A minibinder against Clostridium immunity protein 50

The starting design was an 83-residue minibinder that laid three helices across its target, immunity protein 50 from Clostridium.

Target sequence: MKLYDLIKNYDFHDSSVEDLQYDKINKNIVIDIELCNWRQKGYKKDEPEIVLCKLVFSGVEKYTIKPDCKKFGDDEILNVVVNSGEDILHMVLLTSKQEVKNIEILANDVEIKFI

Starting binder sequence: NRRERRRKRLREYRNGLFKIVGILKDEFNDLMNELHEAFIETVPPGSKEAHEAFQEFSYEAYKAFVEVIKVIEKILEELEKQQ

In silico complex, binder last:
Amino acid sequence: MKLYDLIKNYDFHDSSVEDLQYDKINKNIVIDIELCNWRQKGYKKDEPEIVLCKLVFSGVEKYTIKPDCKKFGDDEILNVVVNSGEDILHMVLLTSKQEVKNIEILANDVEIKFI
Amino acid sequence: NRRERRRKRLREYRNGLFKIVGILKDEFNDLMNELHEAFIETVPPGSKEAHEAFQEFSYEAYKAFVEVIKVIEKILEELEKQQ
């Protein structure tokens, strides 16, 4: 799907990033997420509150993170922003030490895979 | 264990002691989403410079917001102890 469609269909607020792997050669990023299912449209109380998923970005032309870091785990997603018609995604994370990370991804496509 | 602690924390933001913090996070995100759209519309779509500037702005803005969150959470914890 387009990056804009991802954030229209899913609310990542309060979810956590458990891992991020950037393969620069194959131009993909895989983000392991503990998704807050209770924030999703159509959530029913008989469903799990937390579900595991992966975001698989393909055609990745740019990945930056501010500040520089390669370690992920228990990083709360504060917000995800994509402008309509653009292939650029911004993600704001809050670490367990209450430090901010700001990610920018330029990618052609994204897929969400539930585990 | 870690997943269970996270679930407990999320319930505090949803319905518990930190509900006002959860509300503030949602409202701040709405503001940042509007500012993102306005910022990108000021220059040609997909401009590298605009997105780099927004990334810097967003990083600084969320750092400041997190400091506000820390203060509010501390105040709420102290109020709970007085009961």

Helix 1 pointed arginines toward the target's acidic E18, E34 and E49. Helix 2 made mostly polar contacts with target H13, R39, E76 and N79. Helix 3 covered a hydrophobic patch formed by target L78, V92, L94 and V100.

All structures and binding changes here were predicted by computation, and none was observed in an experiment. Each variant was made from the best design so far, called the baseline, and compared with it. Residues belong to the binder unless marked as the target's.

1. K25H+D26E+Q55R retained about the baseline's predicted affinity, so the starting design stayed. H25 gave up a salt bridge to target E76 and rested against target H13, while E26 kept the bridge to target R39. R55 traded hydrogen bonds with target T64 and N102 for a salt bridge to target E104 and contact with target H90. Gains and losses may have cancelled.

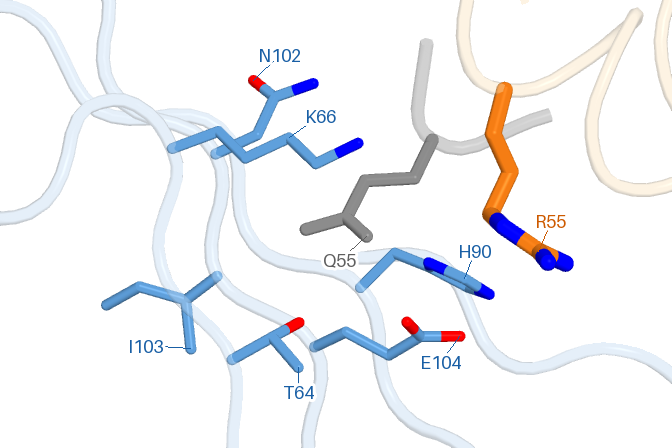
Q55R near target T64, H90, N102 and E104, with the old side chain gray, the new one orange and target residues blue. Dashes in these pictures mark polar contacts in a single prediction; only those that persist from model to model count as bonds in the text.

2. The model estimated that E52W left binding essentially unchanged, and it was not kept. The glutamate had formed a salt bridge with target K62, whereas tryptophan lay against target K62, T64 and E104. The broad ring was apparently worth about as much as the charge pair.

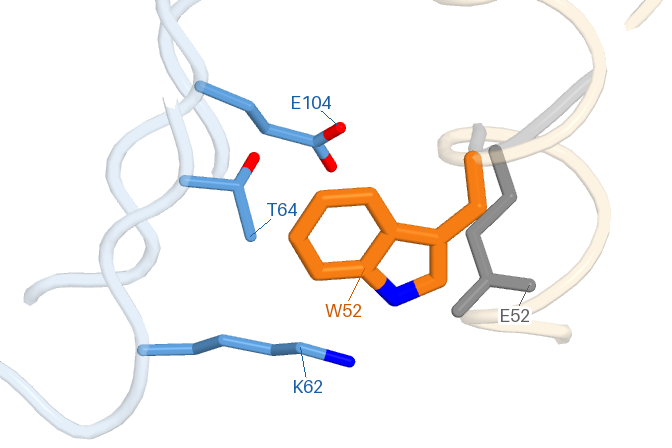
E52W beside target K62, T64 and E104.

3. In summary, N29E was predicted to be neutral and was set aside. Glutamate lost the asparagine's hydrogen bond to the backbone of target L78 and approached the similarly charged target D11. New contact with target H13, and a salt bridge from K25 to target D14, may have compensated.

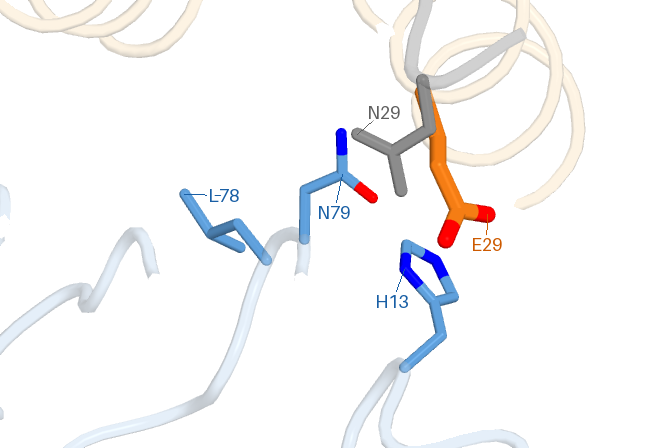
N29E with target H13, L78 and N79.

4. For the H51Y variant, binding was expected to be stronger, and it became the baseline. Histidine had hydrogen-bonded to target E86 and H90 and touched target I88. Tyrosine instead leaned on target N83, which also gained a hydrogen bond from H36. The larger ring may have settled this end of the interface better, despite the lost polar contacts.

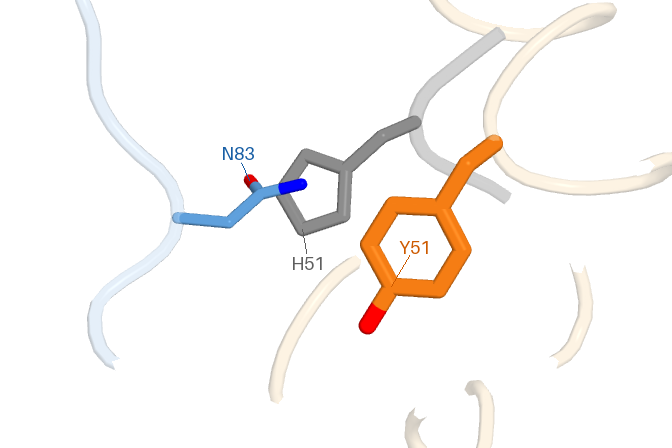
H51Y beside target N83, with the old binder laid onto the new pose.

5. Once Y59K was introduced, the modelled binder held the target more loosely, so the change was dropped. Tyrosine had spread across target K66, V100 and N102. Lysine kept only the packing against N102 and brought a positive charge close to target K66. Lost ring contact and repulsion probably both contributed.

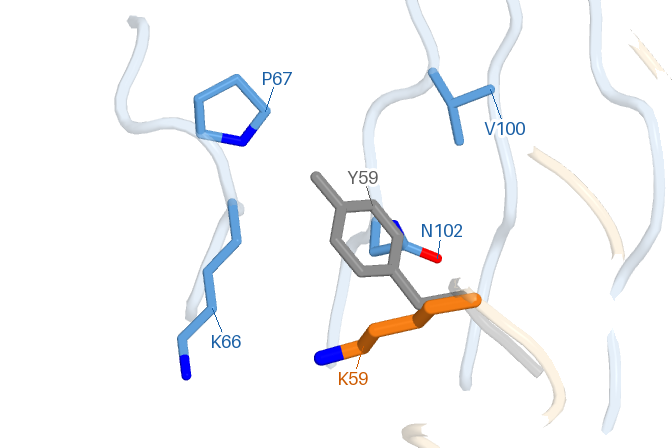
Y59K among target K66, P67, V100 and N102.

6. Here R6M+R7D+R14K was examined, and predicted binding was diminished. R6 had hydrogen-bonded to target S16 and the backbone of target D14 and E34, and formed a salt bridge with that same glutamate. R7 had touched target I50, and R14 had engaged target W38 and E49. None of the replacements held a lasting contact, even the still-positive K14, and the baseline stood.

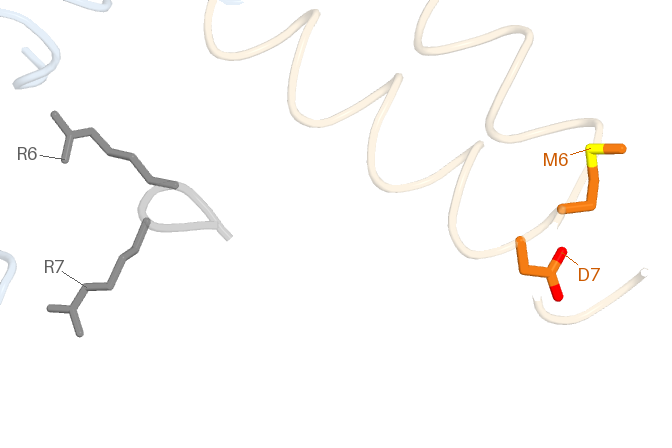
R6M and R7D, with the old binder laid onto the new pose and no target residue near enough to draw.

7. With R6S+D26G+P45N, computed affinity fell far below the baseline's. S6 lost the arginine's network, G26 lost the links to target H13 and R39, and N45 gave up a glancing contact with target E86. The binder also shifted on the target. Removing polar anchors from two helices together was a plausible cause, and the variant was discarded.

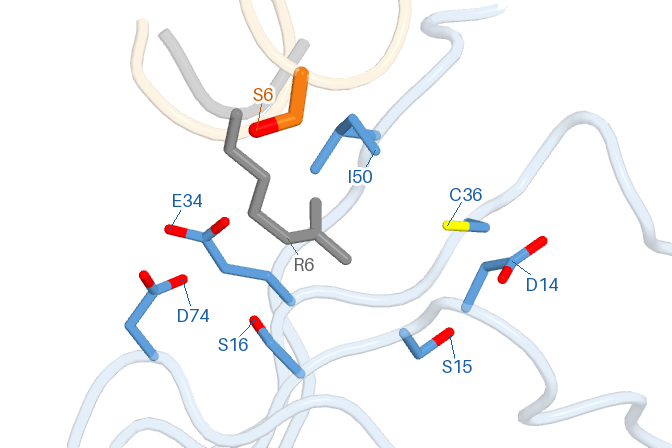
R6S near target D14, S15, S16 and E34.

8. The model estimated that K25R weakened binding, so lysine stayed. Arginine kept the salt bridge to target E76 and added another to target D14, so its own contacts did not explain the result. The cost may have arisen in helix 1, where R3 left target L52 and R6 lost its bond to the backbone of target E34.

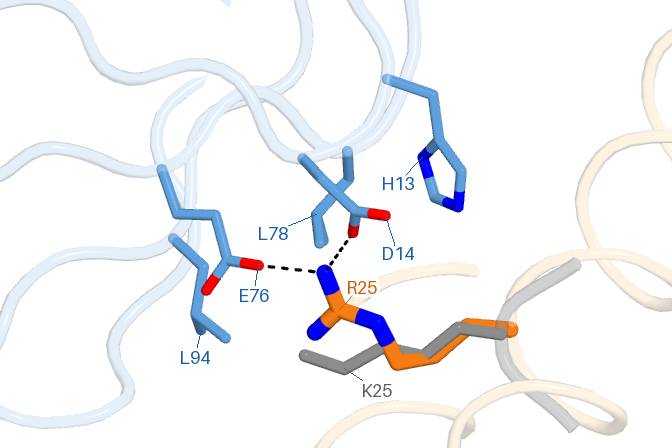
K25R with target H13, D14, E76 and L78.

9. R2N+R14L+N33H amounted to a large predicted setback and was rejected. The binder could not be placed reliably, leaving its new contacts unknown. In the baseline, R2 and R14 had paired with target E18 and E49, and N33 had hydrogen-bonded to target N79. Losing positive charge opposite an acidic surface may have hurt, though no single change could be blamed.

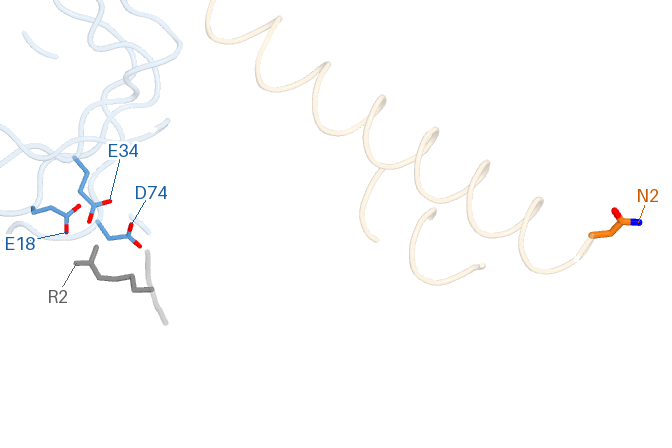
R2N near target E18, E34 and D74, with the variant laid onto the earlier design's pose.

10. For the L10A variant, binding was expected to be weaker than the baseline's, and leucine stayed. It had nestled against target D14 and W38, whereas alanine only grazed the tryptophan. R6 also rearranged, leaving the backbone of target D14 and pairing with target E18 and D74. Leucine's bulk probably helped seat helix 1.

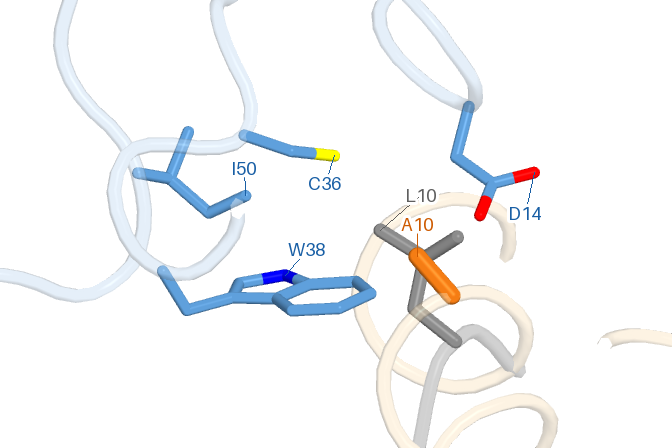
L10A among target D14, C36, W38 and I50.

11. Once K25F+K63A was in place, the binder was predicted to bind more loosely, and neither change was kept. F25 exchanged the salt bridge to target E76 for contact with target L78. A63 scarcely reached target V100, on which the long lysine chain had rested. Either loss could have mattered.

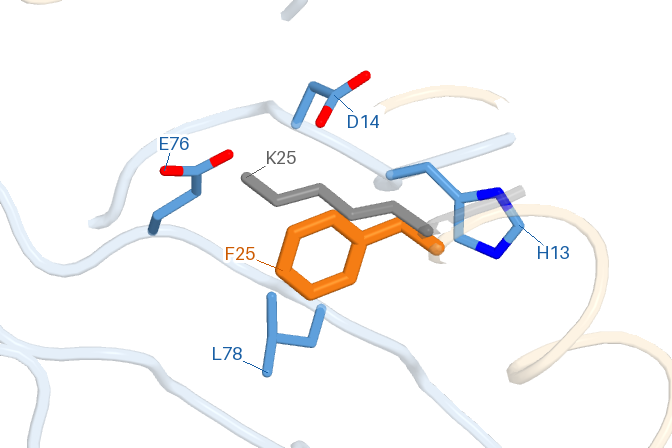
K25F with target H13, D14, E76 and L78.

12. When R6T+Y59E+V66Y was examined, predicted binding dropped sharply, and the baseline stood. No trustworthy arrangement of the complex emerged. The changes removed the R6 side chain and the Y59 ring, and put a bulky residue where valine had fitted against target L94 and V100. Their separate effects could not be told apart.

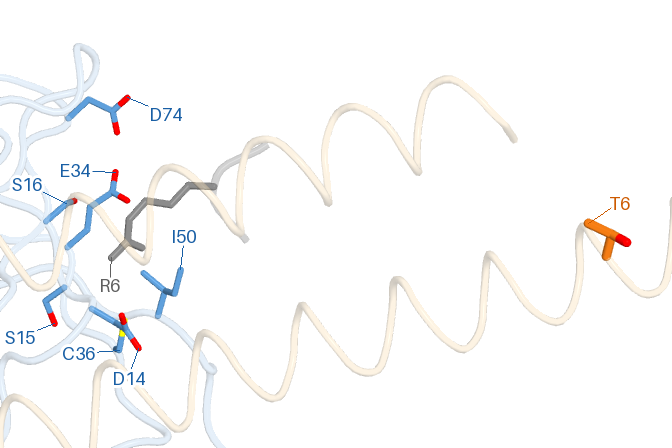
R6T near target D14, S16 and E34, with the variant laid onto the earlier design's pose.

13. R6I+N33L+Y59N left computed affinity greatly diminished and was discarded. Its position on the target was uncertain, so any explanation rested on the old contacts. Isoleucine could not reproduce R6's polar bonds, leucine could not replace N33's hydrogen bond to target N79, and asparagine offered less packing surface than Y59.

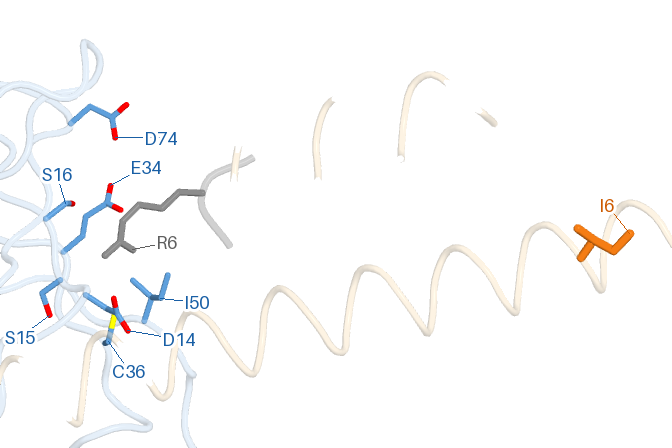
R6I near target D14, S15 and E34, with the variant superimposed on the earlier design's pose.

14. The model estimated that R6L+N33Y+E73S weakened binding severely, and it too was dropped. Again there was no dependable placement. E73 had only brushed target Q98, so losing the R6 network or crowding target N79 with a tyrosine seemed the likelier cause.

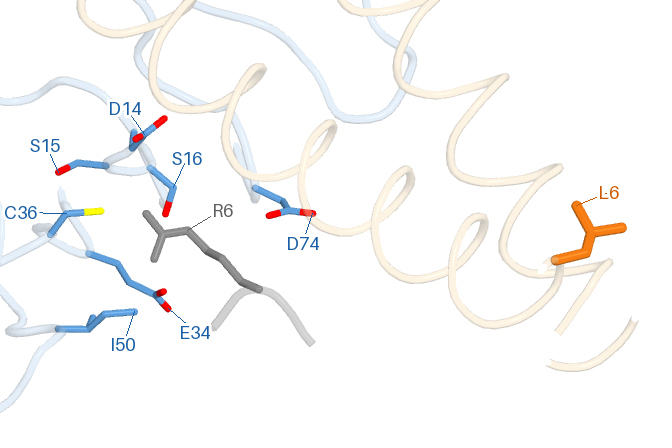
R6L near target D14, S16 and E34, with the variant overlaid on the earlier design's pose.

15. In summary, N33T+S47E+Y62F was a predicted improvement, and it joined H51Y in the new baseline. T33 preserved the hydrogen bond to target N79 and added contact with target V81. F62 stayed against target L78 and V92, and now packed against target N79 where tyrosine had hydrogen-bonded to it. Position 47 had no lasting contact before or after. A snugger fit around target N79 may have helped, but none of the changes was tested alone.

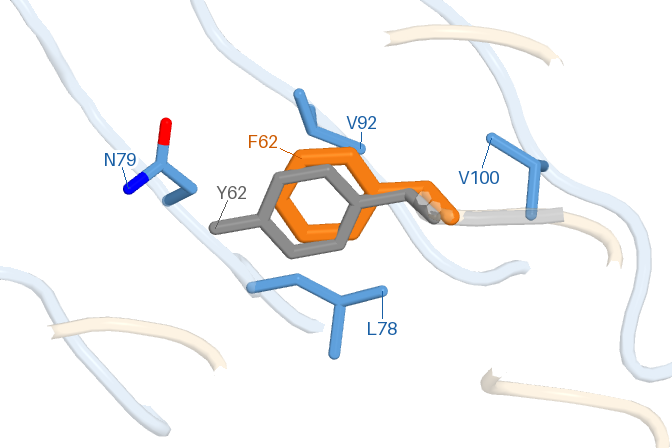
Y62F among target L78, N79, V92 and V100.

16. For the L17P+S58R variant, binding was expected to be stronger than the baseline's, and both changes were carried forward. S58 had no stable contact in that baseline, whereas the longer arginine reached target N79 with a hydrogen bond. Q55 also gained a bond to target H90. Position 17 stayed out of the interface, although proline might have contributed by stiffening its loop.

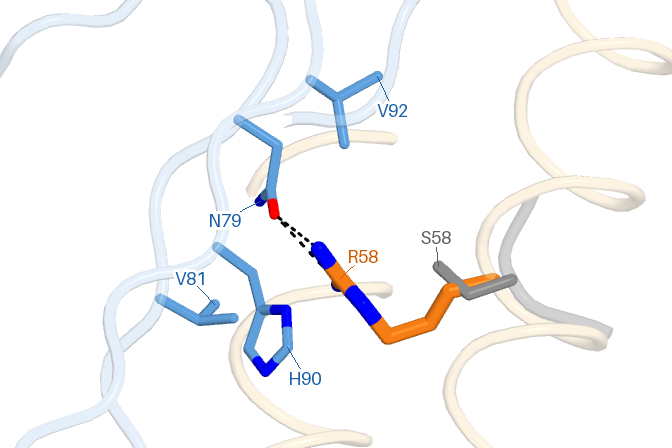
S58R with target N79, V81, H90 and V92.

17. Once R7W was introduced, the modelled binder held the target much as before, so arginine stayed. Both side chains lay against target I50. This suggested that the position supplied packing surface and did not need a positive charge.

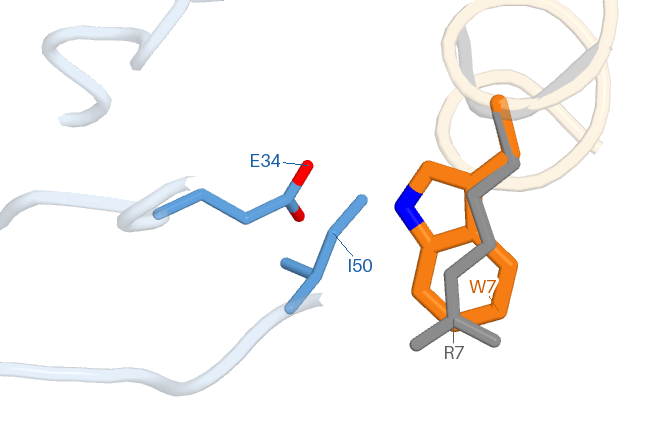
R7W beside target E34 and I50.

18. Here E34A+I40V was examined, and predicted binding was essentially unaffected, leaving the baseline in place. The binder's position 34 made no persistent contact with either side chain. I40 had skimmed target V82, N83 and S84, and valine still skimmed N83. There was apparently little to lose at these peripheral sites.

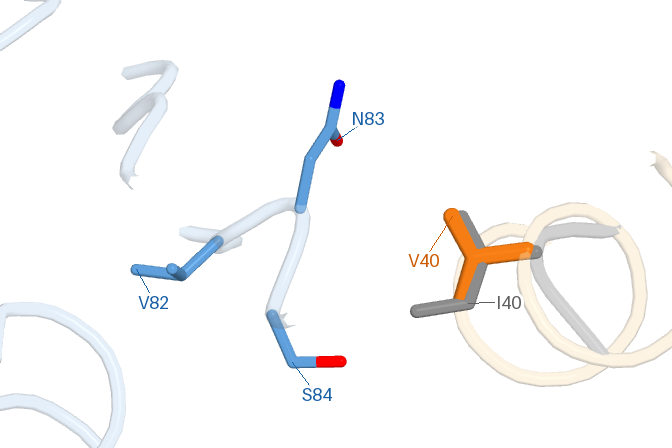
I40V beside target V82, N83 and S84.

19. With R6L+R14Y+D26S, computed affinity was diminished, and the variant was not kept. L6 touched target E34 and I50 but lacked the arginine's polar bonds. Y14 left target W38 and E49 to hydrogen-bond with target D14 and R39, while S26 hardly reached target H13 and R39. The new contacts seemingly did not repay the lost salt bridges and hydrogen bonds.

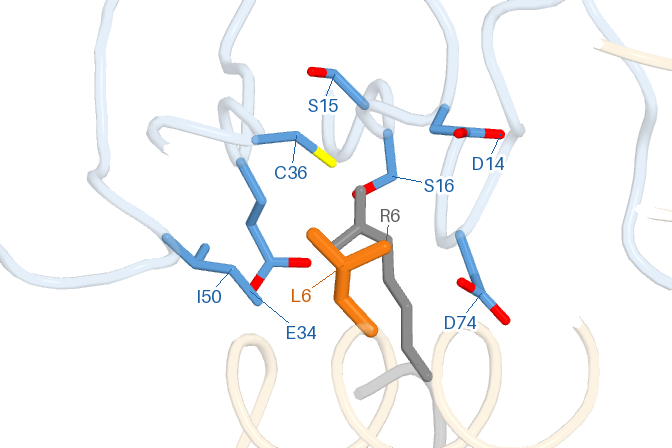
R6L among target D14, S16, E34 and I50.

The best design overall was variant 16, which carried L17P+N33T+S47E+H51Y+S58R+Y62F. It was predicted to bind far better than the starting design, with a confidently modelled interface.

Final binder sequence: NRRERRRKRLREYRNGPFKIVGILKDEFNDLMTELHEAFIETVPPGEKEAYEAFQEFRYEAFKAFVEVIKVIEKILEELEKQQ

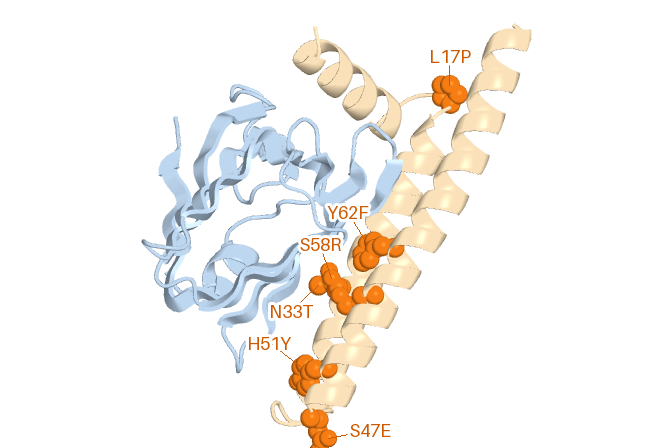
The whole final complex, with the target pale blue, the binder pale orange and side chains that differ from the start as orange spheres.

On helix 1, the predictions favored arginines facing acidic residues: R2 at target D74, R3 and R6 at target E34, and R14 at target E49. Every variant that replaced R6 fared worse, although each carried other changes too. Position 10 did better with leucine's bulk against target W38, while position 7 accepted arginine or tryptophan against target I50.

On helix 2, they favored lysine over arginine at position 25, opposite target E76, and an acidic residue at 26, opposite target R39. Target N79 ended up as a hub, hydrogen-bonded by N29, T33 and R58 and flanked by F62. On helix 3, the rings of Y59 and F62, together with K63 and V66, covered the hydrophobic patch. Tyrosine at 51 was the only gain shown in isolation, though it was not among the final design's steady contacts.

The predictions argued against stripping arginines from helix 1, shrinking L10, or replacing the Y59 ring, as with a lysine beside target K66. They favored keeping those anchors while refining the fit around target N79 and N83.